# A Two-Helix Minibinder Against an SCP-2 Family Protein

A lysine stands out among the methionines and isoleucines of a largely helical site on the SCP-2 sterol transfer family protein from a Hyphomicrobiaceae bacterium. Its side chain offers a partner both a hydrocarbon stem and a charged tip. The partner here is a minibinder of 71 residues. All structures and outcomes that follow are computed predictions about the interface, not measurements.

Target sequence: MVVDLFSKEWMVRFQNEWNNEPELARDLAHIKFNSNIAYGFKGEPDPRGIIQVVKGKVTSAVDYDAELCDWEINWDLRAEPEDWQSWFKNPPGMIAVGMAYTSGKLVFKQGDYAAMIKDPRIAGPFVKSFSVMARVWM

Starting binder: NDEDERDERALRRAEEFLRELEELRREARDEYDRTRDEESREDLEFHEQMVKEFREALDELRREVERKQRQ

The lysine is the target's K118. Binder helix 1 runs past target residues Y101, T102, Y113, A114 and I117 toward it, while helix 2 covers M94, I95, G98, M99 and P120 and reaches R121. Below, residues numbered 94 or higher belong to the target and all others to the binder. Each mutant is made from, and compared with, the working design, meaning the best one up to that point.

## D43F

The sequence containing D43F is predicted to bind the target far more loosely. In the starting binder, D43 of helix 2 rests against the target's P120, beside D119 and R121. With phenylalanine there, the complex can no longer be modelled reliably. Aromatic rings often pair well with proline, but this one may be too bulky for a polar edge of the site. D43 stays.

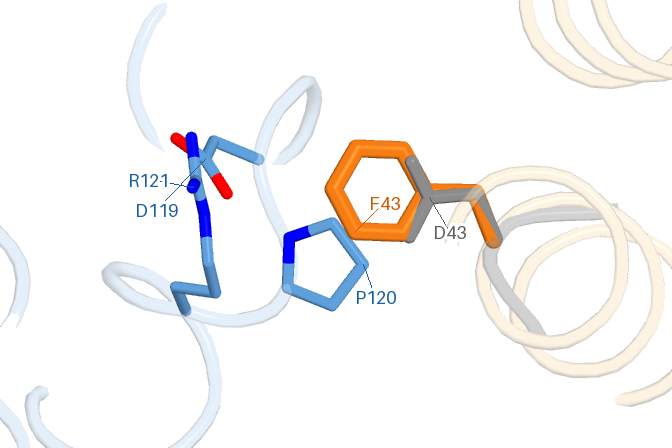
D43F near target residues D119, P120 and R121, with the old side chain in gray, the new one in orange and the target's residues in blue. Here and below, any dashes link polar atoms that lie close in one sampled model; only those that persist from model to model count as bonds in the text.

## M50F

If M50F is made, binding to the target is expected to be better. M50, in the middle of helix 2, lies against the target's M94 and I95. Phenylalanine keeps both neighbors and also reaches I117. A broad, rigid ring probably spans this hydrophobic patch more fully than a slender, flexible methionine does. M50F enters the working design.

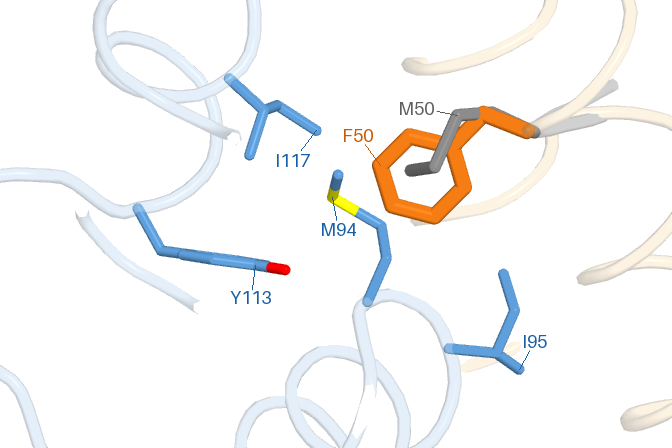
M50F among target residues M94, I95, Y113 and I117.

## A57L

Introduce A57L and what you get is a steep decline in predicted binding. Alanine at this helix 2 position touches the target's M99, and so does leucine, so the contacts alone do not explain the loss. Possibly the two surfaces already sit so close that a larger side chain gets in the way. A57 is retained.

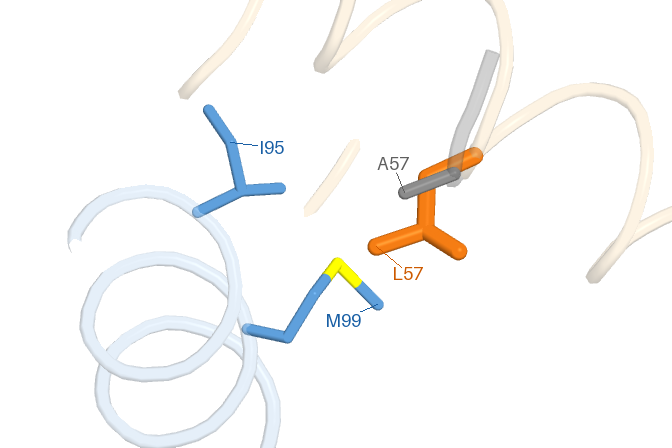
A57L beside target residues I95 and M99.

## D43Y

Adding D43Y to the binder should, by the prediction, make binding weaker. Tyrosine preserves the aspartate's contact with the target's P120, leans on D119, and forms hydrogen bonds with D119 and R121. These additions do not yield a net gain. As with phenylalanine, a large ring seems ill suited here, although tyrosine's ability to hydrogen-bond may explain its milder penalty. The working design keeps D43.

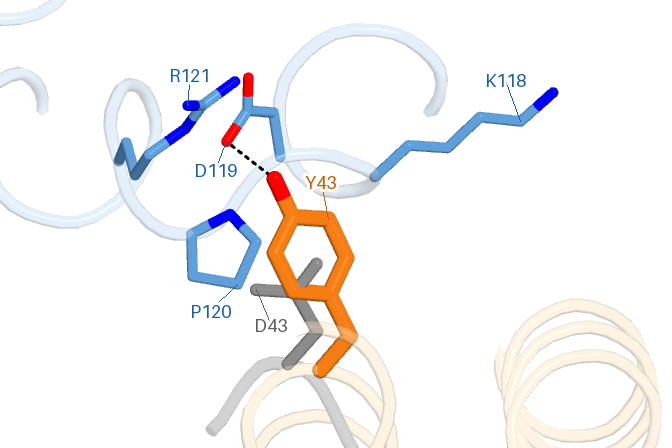
D43Y with target residues K118, D119, P120 and R121.

## A10S

Following A10S, predicted binding to the target is enhanced. A10, early in helix 1, only grazes the target's T102 and S103, whereas serine settles against S103. A small polar side chain plausibly suits this hydroxyl-bearing rim, though no hydrogen bond appears that would account for the gain. A10S is carried forward.

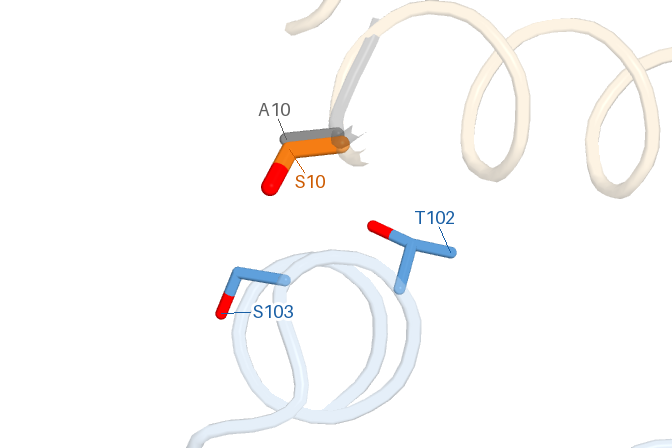
A10S next to target residues T102 and S103.

## F54D

The model suggests that F54D severely hinders recognition of the target. F54 of helix 2 covers the target's I95, G98 and M99, where the glycine's lack of a side chain leaves room for a ring. The aspartate mutant has no dependable bound arrangement. It likely pays twice, by giving up nonpolar surface and by placing a charge where nothing can compensate for lost water. F54 remains.

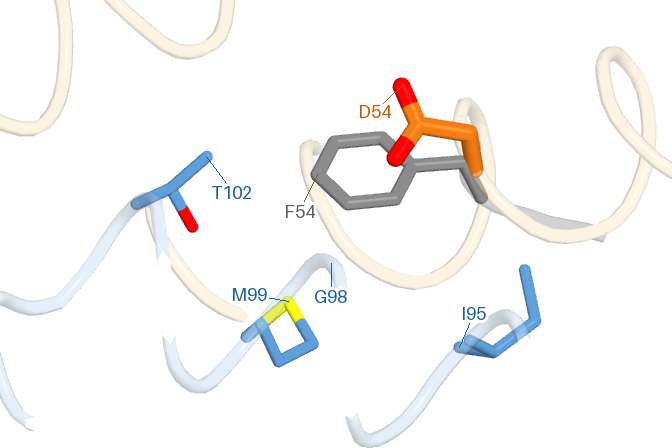
F54D facing target residues I95, G98, M99 and T102.

## E20A/E39M/F46L

The sequence containing E20A/E39M/F46L is expected to bind much more loosely. In the working design, E20 of helix 1 brushes the target's A114, while on helix 2 E39 forms a salt bridge with R121 and F46 lies across M94 and P120. The model cannot place the mutant on the target with any certainty. Losing the charge pair or shrinking the ring could each be costly, but their effects cannot be separated. None of the three mutations is kept.

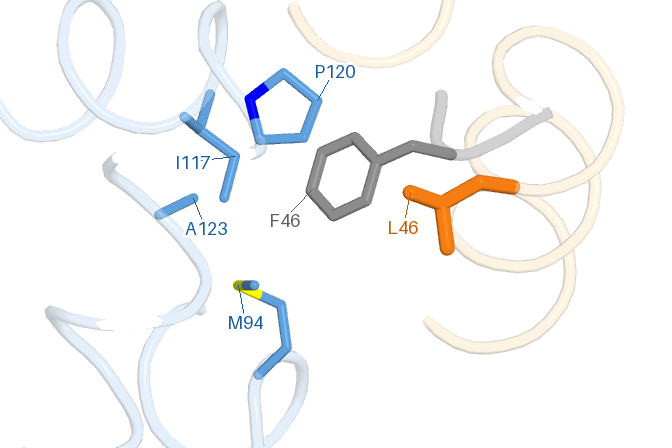
F46L among target residues M94, I117, P120 and A123.

## R13L

If R13L is made, modelled binding is far poorer. R13 of helix 1 lies along the target's T102 and hydrogen-bonds to the backbone of Y101 and T102, near the end of a target helix. Such backbone carbonyls are natural partners for arginine's guanidinium group. Leucine cannot donate these bonds and only skims T102, which probably leaves this end of the binder poorly anchored. R13 is retained.

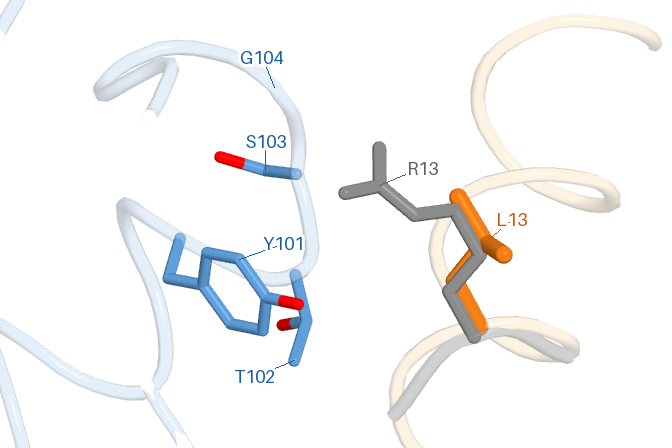
R13L near target residues Y101, T102, S103 and G104.

## L24N/E27L/L61F

Introduce L24N/E27L/L61F and the computed result is a sharp decline in binding. On helix 1, L24 touches the target's I117 and K118, but asparagine keeps only K118. Leucine at 27 forfeits the glutamate's salt bridge to that lysine and finds no lasting partner. On helix 2, F61 meets M99 just as L61 does, and elsewhere the binder's F17 picks up contact with A114. Weaker engagement around K118 is a plausible cause, though no single mutation can be blamed. The set is discarded.

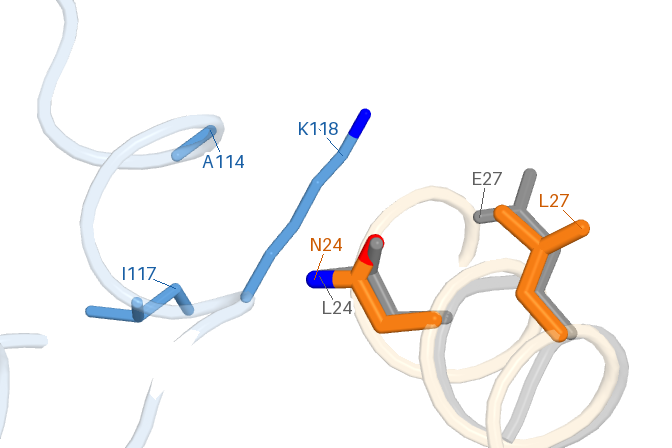
L24N and E27L with target residues A114, I117 and K118.

## F50G

Adding F50G to the binder is predicted to make binding much weaker. The ring that spans the target's M94, I95 and I117 is gone, and glycine retains only a faint contact with I95. The binder's L21 gains contact with I117, but A14 leaves T102 and F54 leaves G98. Glycine probably opens a cavity and may also loosen helix 2. The predicted order of phenylalanine, then methionine, then glycine fits a position that rewards hydrophobic filling. F50 stays.

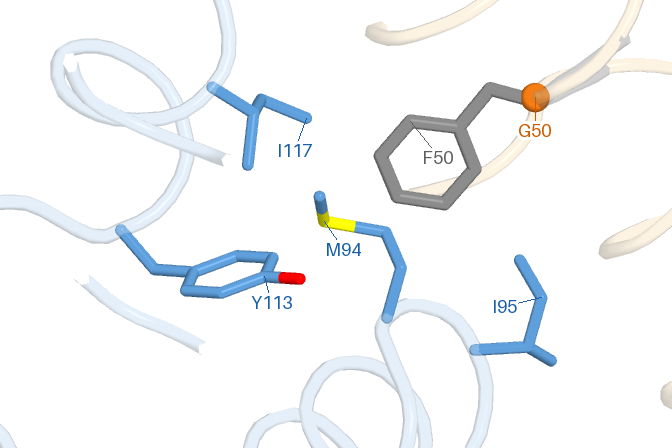
F50G among target residues M94, I95, Y113 and I117.

## F17L/L24H/Q69A

Following F17L/L24H/Q69A, computed binding to the target is enhanced. On helix 1, leucine at 17 keeps the phenylalanine's contacts with the target's T102 and Y113 but gives up Y101 and I117. Histidine at 24 also leaves I117, yet stays against K118 and adds a hydrogen bond to the backbone of A114. The binder's L21 now contacts I117. Position 69, near the end of helix 2, has no persistent target partner as either glutamine or alanine.

The new hydrogen bond and the rearranged packing may both help, but the gain can be credited only to the set. All three mutations join the working design.

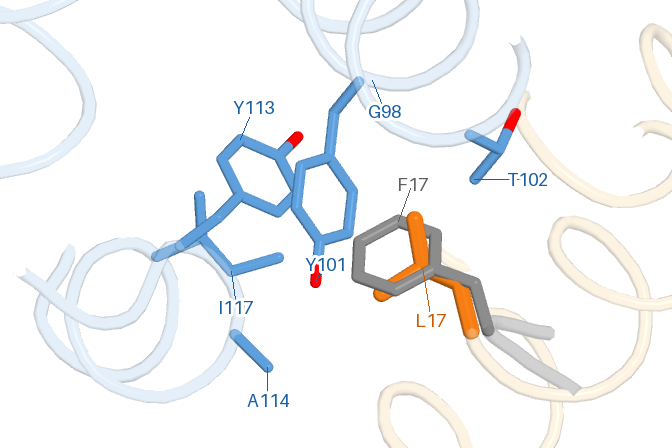
F17L with target residues Y101, T102, Y113, A114 and I117.

## E53D

The model suggests that E53D hinders recognition of the target. Both glutamate and aspartate at this helix 2 position touch the target's I95, so no lost partner explains the result. Aspartate is one methylene shorter, which may bring its charge nearer the nonpolar isoleucine, and it is also less favorable in a helix. E53 is kept.

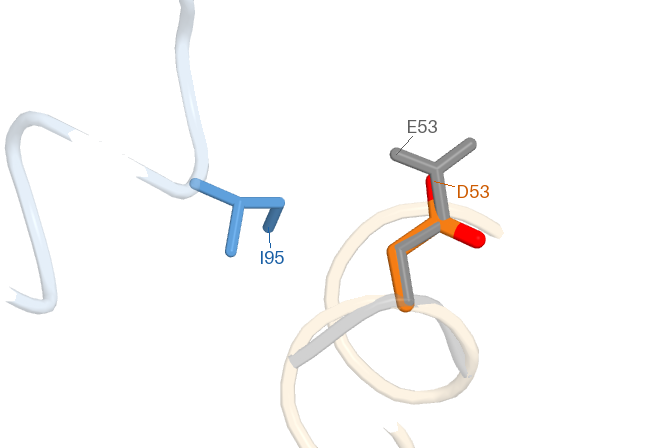
E53D beside target residue I95.

## D43T

The sequence containing D43T is predicted to bind about as tightly as the working design. By this stage D43 forms a salt bridge with the target's R121 as well as touching P120. Threonine keeps the proline contact and drops the salt bridge at no evident cost. Taken with the aromatic mutants, this suggests that a compact polar side chain matters more here than a negative charge. With nothing gained, D43 stays.

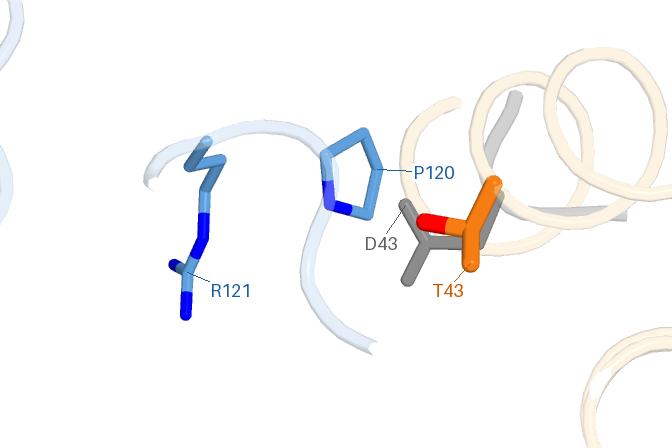
D43T next to target residues P120 and R121.

## H47N

If H47N is made, binding is expected to be much poorer. H47 of helix 2 lies against the target's K118 and hydrogen-bonds to its backbone, while the shorter asparagine scarcely reaches it. Helix 1 changes too: L21 loses I117, H24 loses its bond to A114, and E27 loses its salt bridge to K118. New contacts of S10 with S103 and L17 with A114, and a salt bridge from E20 to K118, do not compensate. The histidine appears to help hold both helices in register around the lysine, and it is retained.

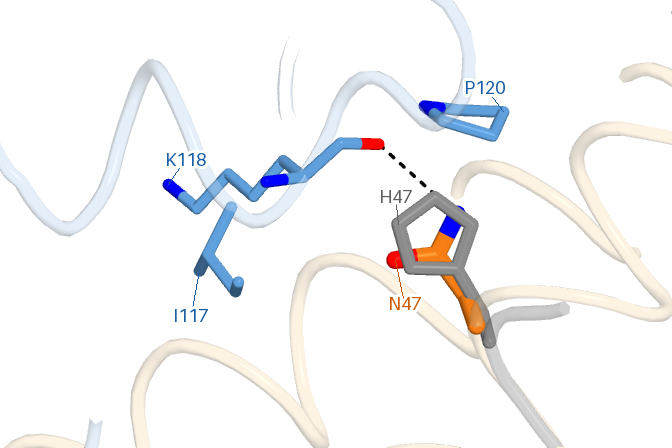
H47N with target residues I117, K118 and P120.

## R26K

Introduce R26K and there is no appreciable shift in predicted binding. Neither side chain at this helix 1 position makes sustained contact with the target. A swap that conserves charge away from the interface has little to disturb. The working design keeps R26.

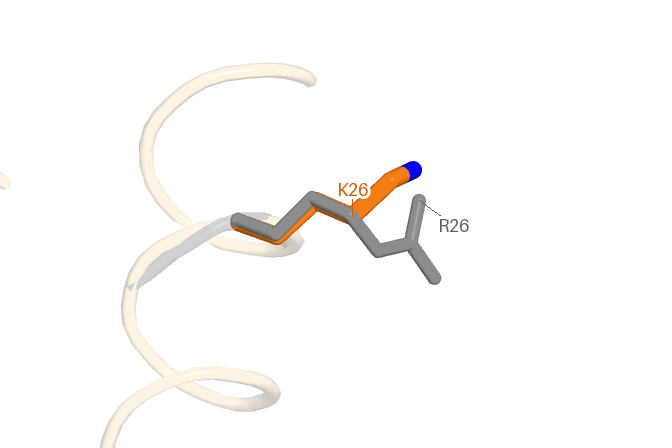
R26K, with no target residue close enough to be drawn.

## E20K/L21D/L61V

Adding E20K/L21D/L61V should, according to the model, make binding far weaker. In the working design, E20 touches the target's A114, L21 meets I117 and L61 meets M99. No trustworthy complex emerges for the mutant. Aspartate would put a charge against I117, lysine might repel K118, and valine might fall short of M99, but any or all of these could be responsible. The set is dropped.

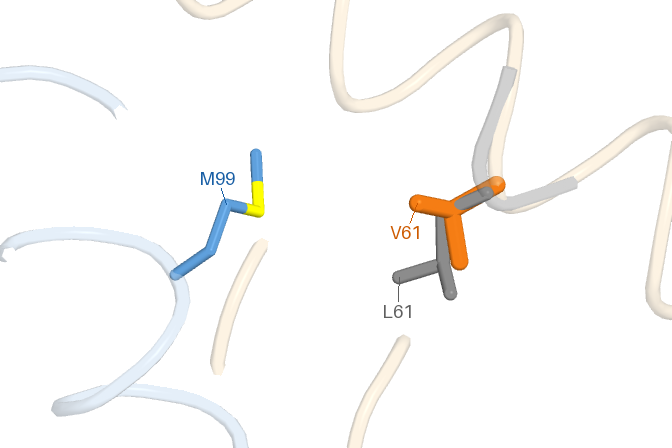
L61V beside target residue M99.

## R13L in the F17L/L24H/Q69A background

Following R13L in this background, predicted binding is again greatly reduced. Leucine now lies properly against the target's T102, but arginine's hydrogen bonds to the backbone of Y101 and T102 are still missing, and the binder's A57 loses contact with M99. Nonpolar contact with T102 seems unable to replace those bonds. R13 stays.

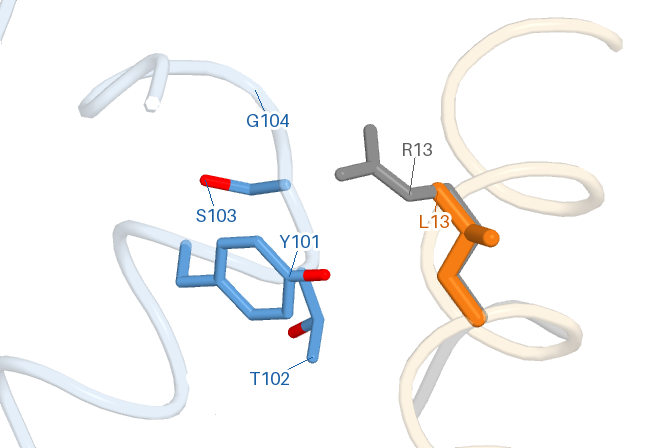
R13L with target residues Y101, T102, S103 and G104.

## The resulting design

The best design overall carries A10S/F17L/L24H/M50F/Q69A. It is predicted to bind far better than the starting binder, and its interface is modelled with confidence.

Final binder: NDEDERDERSLRRAEELLRELEEHRREARDEYDRTRDEESREDLEFHEQFVKEFREALDELRREVERKARQ

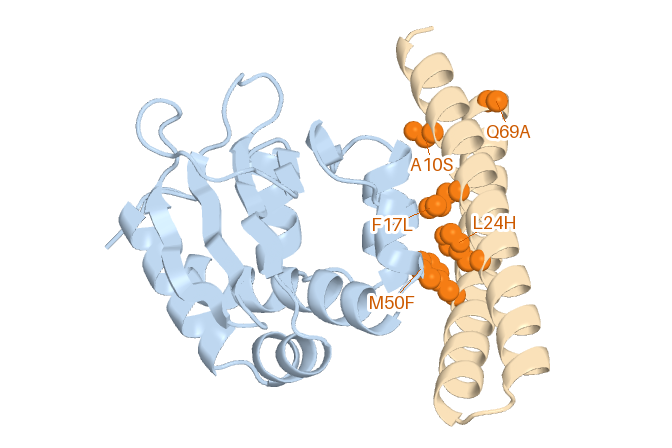
The whole final complex, with the target in pale blue, the binder in pale orange and the side chains that differ from the start as orange spheres.

## What this target wants

The predictions favor a hydrophobic center on helix 2, with phenylalanine at binder positions 50 and 54 covering the target's M94, I95, G98, M99 and I117. Beside these, position 57 does better as alanine than leucine, and 53 as glutamate than aspartate. L21, F46 and L61 extend the nonpolar surface, although they are tested only in combinations.

Around this center, the predictions favor side chains that hydrogen-bond to the target's backbone: R13 to Y101 and T102, and H47 to K118. H24 adds such a bond to A114, but its benefit is seen only together with L17 and A69. E27 and E39 pair with the target's K118 and R121, though their individual worth is untested. Small polar residues suit the rim, with serine at 10 and aspartate or threonine at 43, even if the serine's contact with S103 does not persist in the final model.

The predictions disfavor aromatic rings at 43, added bulk at 57, an emptied position 50, an acidic residue at 54, and replacements at 13 or 47 that give up the hydrogen bonds to the target's backbone.